# Mutations at a nanobody interface with ribosomal protein bS6

The target is small ribosomal subunit protein bS6 from Chloroflexota.

Target sequence: MREYELTFIVSPSGEEDQLQATIERVSRLVAGVEGEVTDVQPWGRRRLAYPIRHQRDGYFVTLRLRCRAQATAEIERALGLTEEVLRHLLVRWEAA

Starting nanobody, numbered sequentially along the chain: EVQLVESGGGLVQAGGSLRLSCVASGITVERSLLAWYRQPPGNERDWVATIFRSIKSYADSVKGRFTVSRDNAKNTLYLQMNSLEPEDTATYYCWDLASDIWGQGTLVTVSS

Predicted complex (target, then binder):
């Protein structure tokens, strides 16, 4: 089991509770590959350096998760198919 | 309409403890993603802790000293702060992610 940081940007397009629902969906995705979300750090609504899918801003969230290294490719592939996620970045977490 | 009201701040000596409360209306704390932030004097607002379902998350600077919790019957979010340091001096805010609503804040001052 390794620890990772997953940062993703959720579309701000108008629906109440979409951000929380998206975090719940991503958490279930991680659980589906026998991973575990151990921390949630919301950054709030932030402006993008450039528009993504015609959105000028988005909700940024960082999760810390624990999973087997071989599960990371499946997590990233599934996130790429999640329409409300504008962008994601998954990196291995290393204690300082 | 979502409303969050913090309380429990005050003056405390270094090494001391304090428990903050955030009473919510318009949401249920059991189902909500809620967070504590703090704003030190003259500085930006910093993330402190998050609670979401069974997940509790903490900034590195407060791990092992602060505990976030909730009481579903009272619809209240708590922050238990132990081993307080002068660097913990700030106005503490609770925040509901879904509504993007902040409380008014409660001031915590830690004297050396």

All structures here are computed, so every effect on binding is a prediction rather than a measurement.

## CDR1 and CDR3 beside the target helix

The first design mutates the binder's serine 32 to threonine and leucine 97 to asparagine. Ser32, in CDR1, grazes target Gln20, while Leu97, in CDR3, rests against target Leu19, Gln20, Ile23 and Pro42. Given both mutations, the binder is predicted to bind worse. Thr32 still grazes Gln20, and Asn97 only brushes Leu19 and Gln20. A polar amide may suit this largely nonpolar patch poorly, although the mutations are not separated.

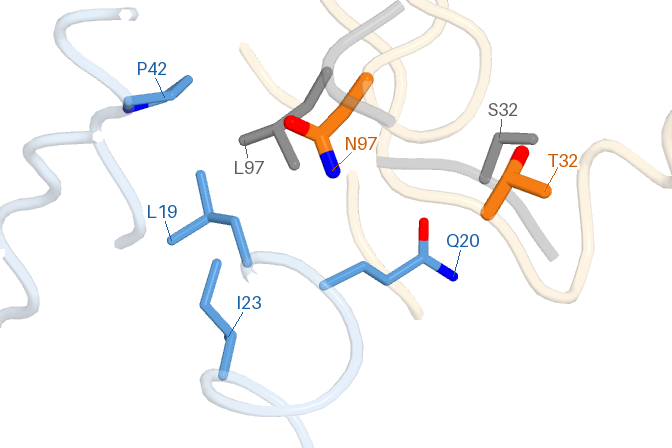
Leucine 97 to asparagine and serine 32 to threonine near target Leu19, Gln20, Ile23 and Pro42, with old side chains gray, new ones orange and target residues blue. Here and below, any dashes link polar atoms that lie close in one sampled model; the description keeps to bonds found in a majority of the models.

The next design changes only binder serine 32 to asparagine, beside target Gln20. Upon this mutation, the complex is predicted to form more readily, and the design becomes the baseline. Asn32 touches Gln20 just as lightly, so the contacts do not explain the gain.

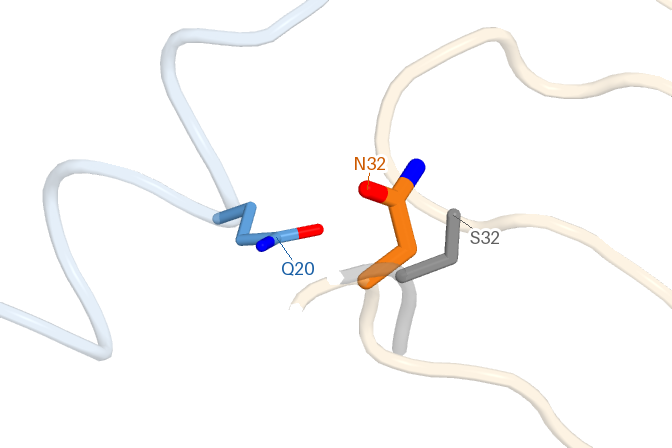
Serine 32 to asparagine beside target Gln20.

## CDR2 and neighbouring residues

Binder arginine 31 to glycine is paired with phenylalanine 52 to glutamine. The Arg31 backbone hydrogen-bonds to target Gln20, and Phe52 lies against Ile23 and Glu24 of the same helix. Benchmarked against the baseline, this variant ranks far lower for predicted binding. No reliable pose emerges; either the missing ring or a looser CDR1 could be responsible.

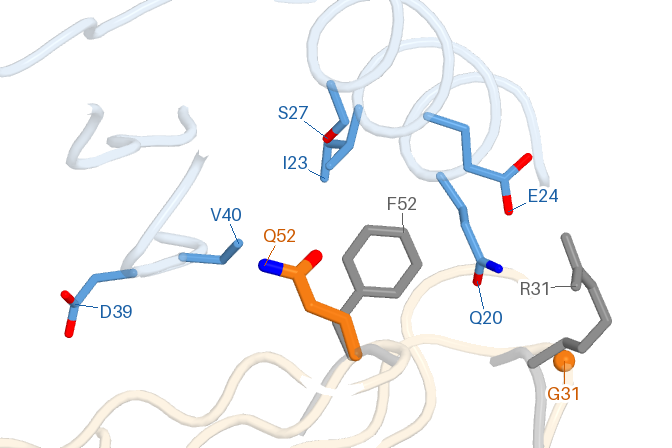
Phenylalanine 52 to glutamine and arginine 31 to glycine, laid onto the earlier pose near target Gln20, Ile23 and Glu24.

Binder threonine 50 to serine alters a CDR2 residue that hydrogen-bonds to the backbone of Val40, in a target strand. With serine, the binder is expected to bind far less tightly. The hydrogen bond survives, and the contacts leave the loss unexplained.

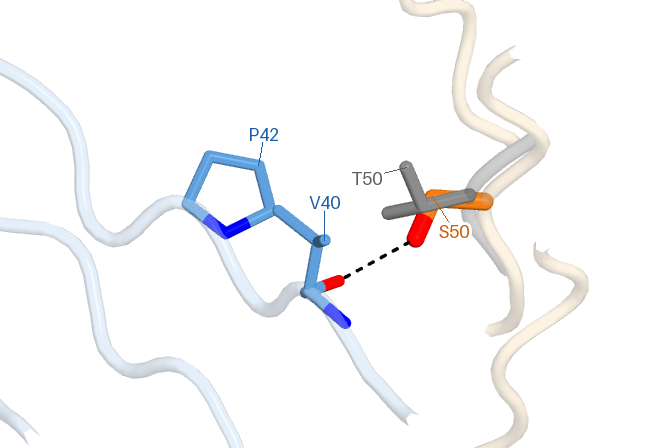
Threonine 50 to serine beside target Val40 and Pro42.

## Position 97 and the surrounding loops

Binder leucine 97 to glutamate places a charge where leucine meets target Leu19, Gln20 and Pro42. The glutamate form is predicted to grip less tightly. In a different pose, Glu97 contacts target Gly44 and Arg45 and hydrogen-bonds to the Arg45 backbone, suggesting that the original site accommodates a carboxylate poorly.

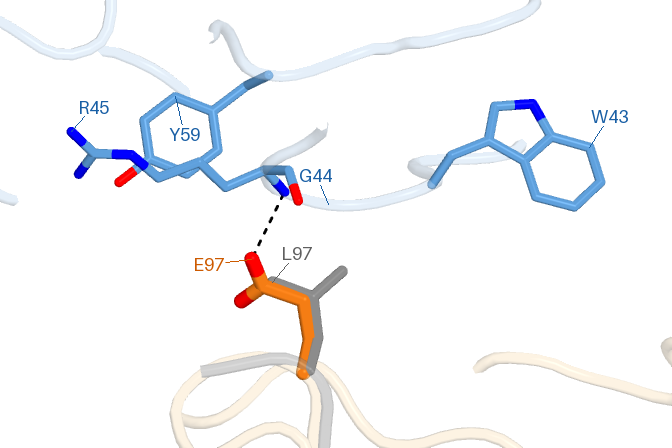
Leucine 97 to glutamate near target Gly44 and Arg45, with the old binder laid onto the new pose.

Binder leucine 97 to phenylalanine puts a ring at the same contact with target Leu19, Gln20 and Pro42. Given this mutation, the binder is expected to bind far worse. Phe97 reaches target Leu19, Ile23, Pro42, Gly44, Tyr59 and Val61, but binder Arg31 and Leu33 lose their backbone hydrogen bonds to Gln20. The ring plausibly gains its contacts by displacing CDR1.

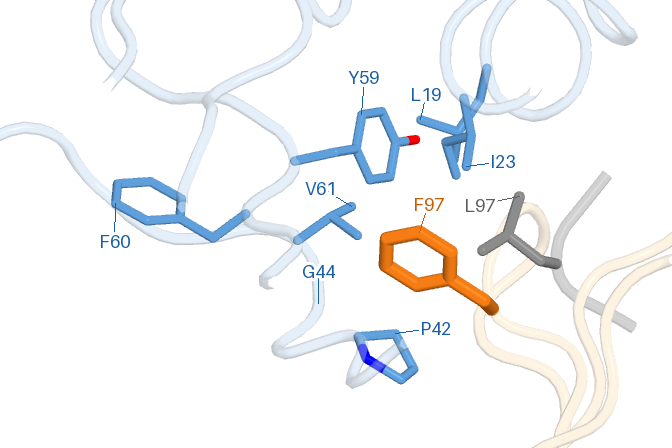
Leucine 97 to phenylalanine among target Leu19, Ile23, Pro42, Tyr59 and Val61.

Another design combines binder arginine 31 to asparagine with serine 57 to alanine. Arg31 bonds through its backbone to target Gln20; Ser57, in CDR2, touches target Asp39 and hydrogen-bonds to the Val40 backbone. Upon these mutations, the complex is predicted to form far less readily. Its pose is uncertain. Losing the serine hydroxyl may matter, but neither mutation is isolated.

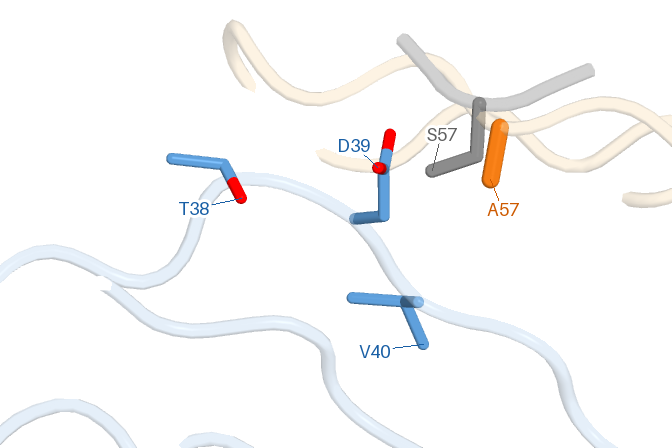
Serine 57 to alanine beside target Thr38, Asp39 and Val40.

Binder leucine 97 to arginine brings a long, positive side chain to target Leu19, Gln20 and Pro42. Against the baseline, the variant ranks far lower for predicted binding. No dependable pose is found, probably because both bulk and charge are hard to bury here.

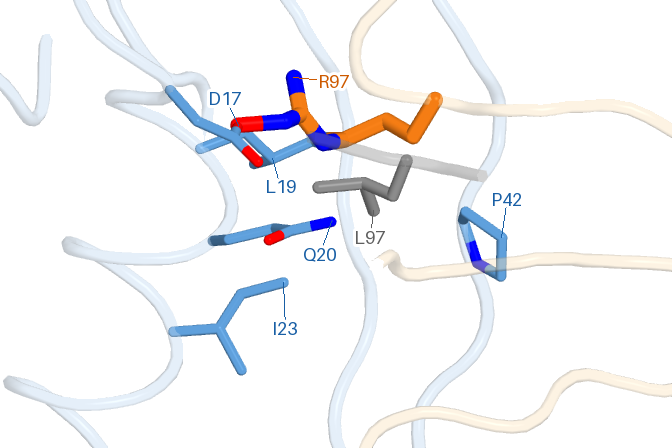
Leucine 97 to arginine near target Leu19, Gln20, Ile23 and Pro42.

Binder serine 57 to asparagine accompanies aspartate 100 to glutamine. Ser57 engages target Asp39 and Val40, whereas Asp100, in CDR3, has no consistent partner. With this pair, the binder is expected to bind far less tightly. The pose is unresolved; a larger residue may crowd the strand, though Gln100 could also contribute.

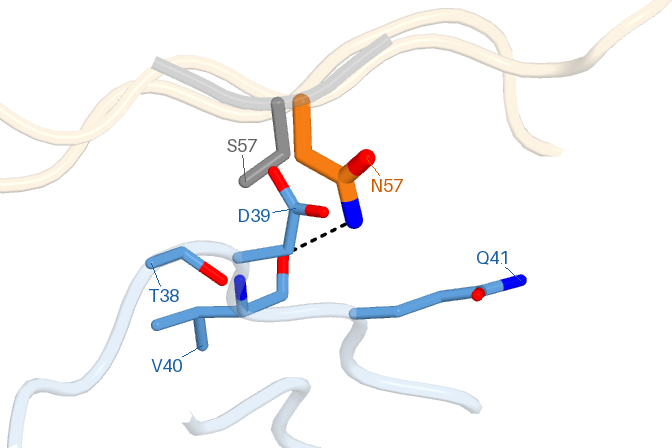
Serine 57 to asparagine beside target Asp39, Val40 and Gln41.

Binder leucine 97 to glycine removes the side chain that meets target Leu19, Gln20 and Pro42. The glycine form is predicted to grip more tightly and becomes the baseline. Gly97 scarcely reaches Leu19, but binder Leu33, Thr50 and Trp95 gain packing against target Gln20, Val40 and Leu19, respectively. Removing bulk apparently lets these neighbours settle closer, consistent with the poorer showing of the larger replacements.

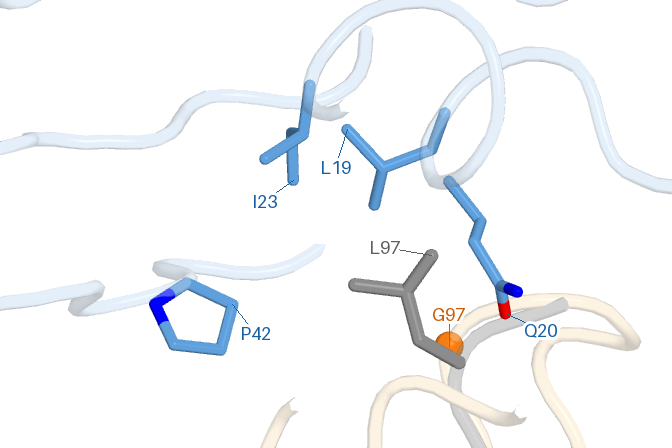
Leucine 97 to glycine near target Leu19, Gln20, Ile23 and Pro42.

Binder alanine 98 to glycine trims the adjacent residue, which rests on target Asp17 and Gln20. Given this mutation, the binder is predicted to bind about as well, and the baseline keeps alanine. Gly98 only skims target Glu16, Asp17 and Gln20, so the methyl group seems to add little.

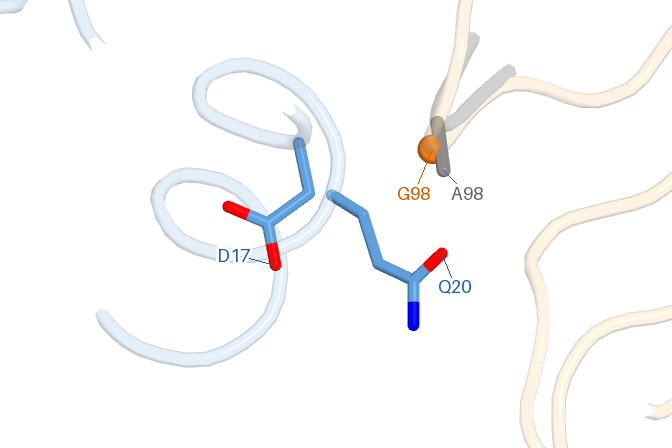
Alanine 98 to glycine beside target Asp17 and Gln20.

Binder asparagine 32 to glutamine and glycine 97 to phenylalanine enlarge residues that lightly touch target Gln20 and Leu19, respectively. Upon both mutations, the complex is predicted to form far less readily. No trustworthy pose results. Phe97 is the likelier cause, having already fared badly alone.

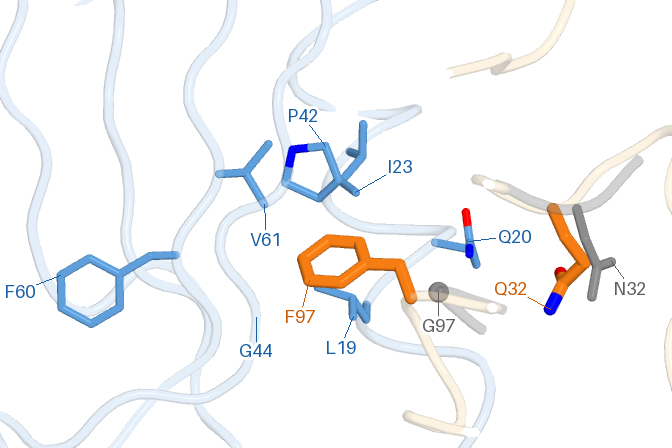
Glycine 97 to phenylalanine and asparagine 32 to glutamine near target Leu19, Gln20, Ile23 and Pro42.

## The target strand and helix face

In CDR2, binder threonine 50 to serine is combined with isoleucine 55 to threonine. Thr50 now packs against target Val40 and Pro42 alongside its hydrogen bond, and Ile55 covers target Val37, Asp39 and Val40. Benchmarked against the baseline, the variant ranks lower for predicted binding. Ser50 keeps the bond and the Pro42 contact, while Thr55 retains only Asp39. Reduced cover of the valines may contribute, but Ser50 was already unfavourable alone.

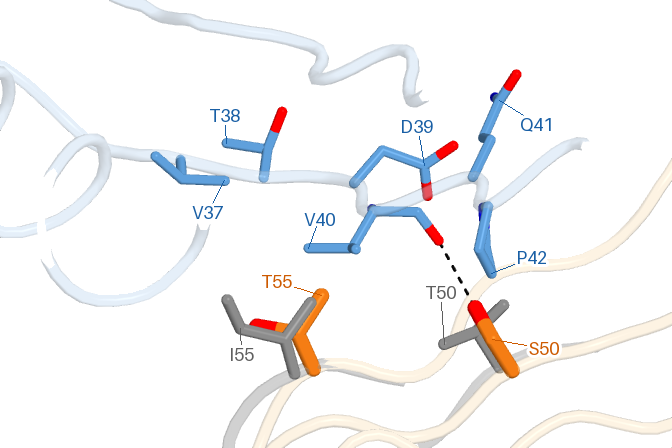
Isoleucine 55 to threonine and threonine 50 to serine along target Val37 to Pro42.

The following design mutates binder leucine 33 to lysine and phenylalanine 52 to tyrosine. Leu33 contacts target Leu19 and Gln20, bonding to the latter through its backbone; Phe52 lies on target Gln20, Ile23 and Glu24. With both mutations, the binder is expected to bind far less tightly. No credible pose appears, perhaps because each introduces a polar group into close packing.

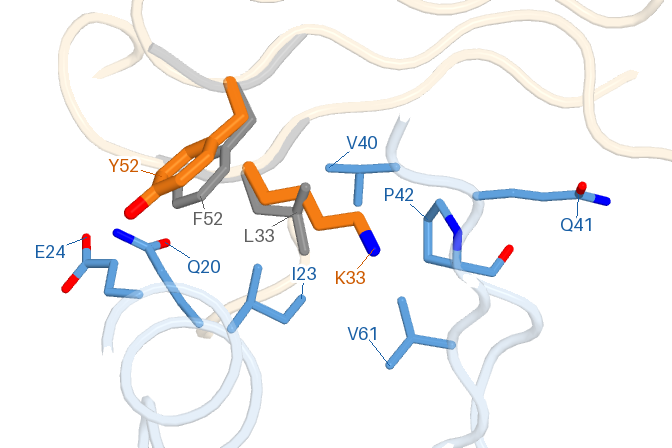
Leucine 33 to lysine and phenylalanine 52 to tyrosine, laid onto the earlier pose near target Gln20, Ile23 and Glu24.

Binder phenylalanine 52 to aspartate comes with serine 99 to histidine. Phe52 covers target Gln20, Ile23 and Glu24, while Ser99, in CDR3, grazes target Glu16. This form is predicted to grip far less tightly. His99 gains a hydrogen bond to Glu16, but Asp52 sits near the like-charged Glu24, and binder Ile55 loses target Asp39 and Val40. Repulsion and lost packing probably outweigh the new bond.

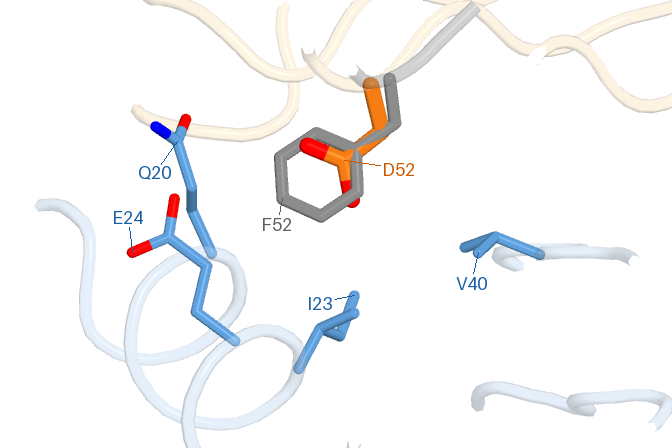
Phenylalanine 52 to aspartate near target Gln20, Ile23, Glu24 and Val40.

Binder threonine 50 to alanine removes the hydroxyl from a residue that bonds to target Val40 and packs against it and Pro42. Given alanine, the binder is expected to bind about as well, and Thr50 is retained. Ala50 touches only Pro42, while binder Ser57 gains a hydrogen bond to target Asp39 and framework Trp47 reaches target Trp43. The Thr50 bond thus seems dispensable, although why serine fares worse remains unclear.

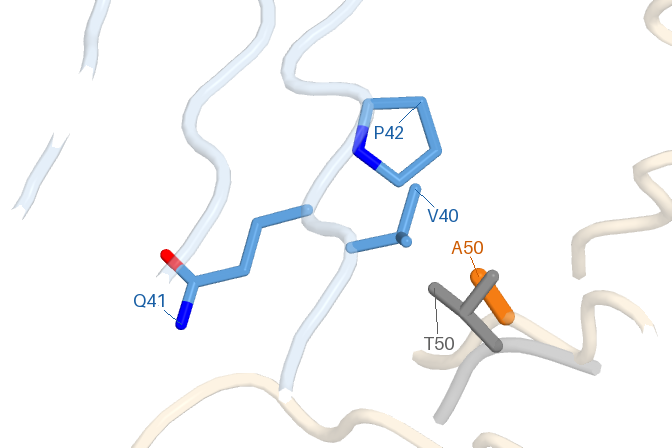
Threonine 50 to alanine beside target Val40, Gln41 and Pro42.

## CDR1 and CDR3 around target Gln20 and Tyr59

Binder leucine 33 to threonine shortens the residue lying against target Leu19 and Gln20. Upon this mutation, the complex is predicted to form far less readily. The pose cannot be assigned with confidence, suggesting that this position needs leucine's nonpolar reach.

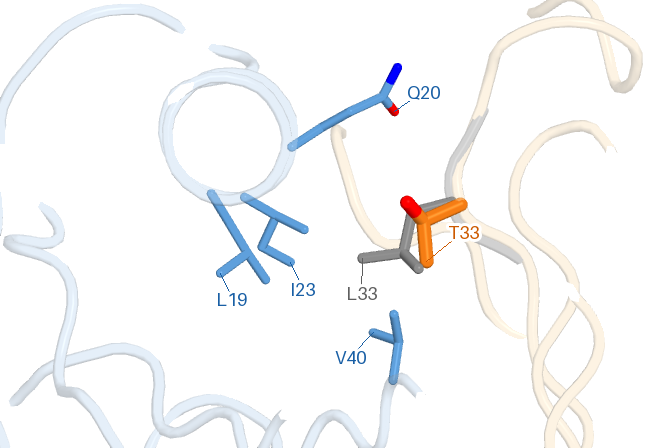
Leucine 33 to threonine, laid onto the earlier pose near target Leu19, Gln20, Ile23 and Val40.

Binder asparagine 32 to proline is paired with aspartate 100 to asparagine. Asn32 brushes target Gln20, and Asp100 now rests against target Tyr59. Against the baseline, this variant ranks higher for predicted binding and is carried forward. Pro32 packs against Gln20, while Asn100 contacts target Glu16 and hydrogen-bonds to Tyr59. Binder Phe52 gains target Ser27 and Val40, although Arg31 and Leu33 lose their backbone bonds to Gln20. Proline may stiffen CDR1, and a neutral amide may suit the acidic Glu16, but neither effect is isolated.

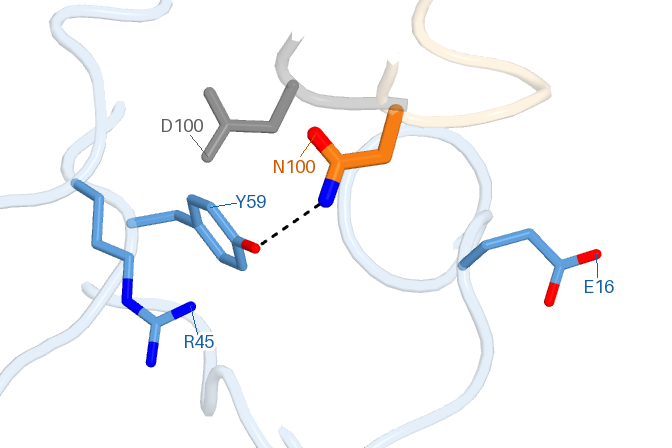
Aspartate 100 to asparagine near target Glu16, Arg45 and Tyr59.

## The resulting interface

The best design overall carries serine 32 to proline, leucine 97 to glycine and aspartate 100 to asparagine. It is predicted to bind far better than the start, with a confidently modelled interface.

Final sequence: EVQLVESGGGLVQAGGSLRLSCVASGITVERPLLAWYRQPPGNERDWVATIFRSIKSYADSVKGRFTVSRDNAKNTLYLQMNSLEPEDTATYYCWDGASNIWGQGTLVTVSS

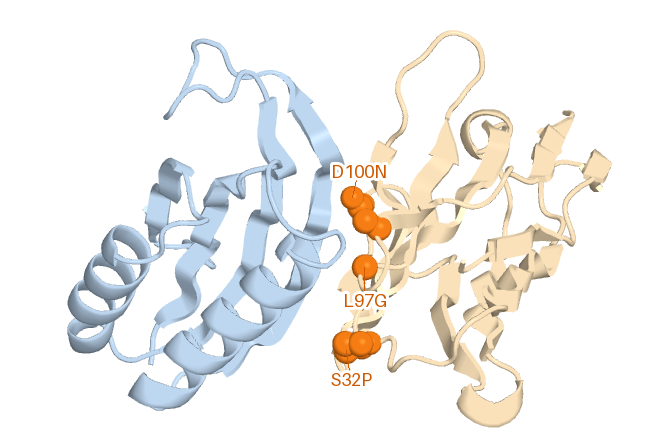
The final complex, with the target pale blue, the binder pale orange and side chains that differ from the start as orange spheres.

Against the target helix, the predictions favour nonpolar packing from binder Pro32, Leu33, Phe52 and Trp95, with a salt bridge from Arg53 to target Glu24. Along the strand, they favour a small hydrogen-bonding Ser57 at target Asp39 and Val40, Ile55 over Val37, and threonine or alanine at binder position 50. Framework Tyr37 and Trp47, never varied, engage the stretch around target Pro42. In CDR3, the preference is for glycine at 97, a small residue at 98 and possibly a neutral amide at 100.

The predictions disfavour bulk or charge at binder position 97, serine at 50, polar replacements for Leu33 and, less certainly, for Phe52, especially an acid facing target Glu24. Overall, they favour room for the loops to pack together over extra contacts from any single side chain.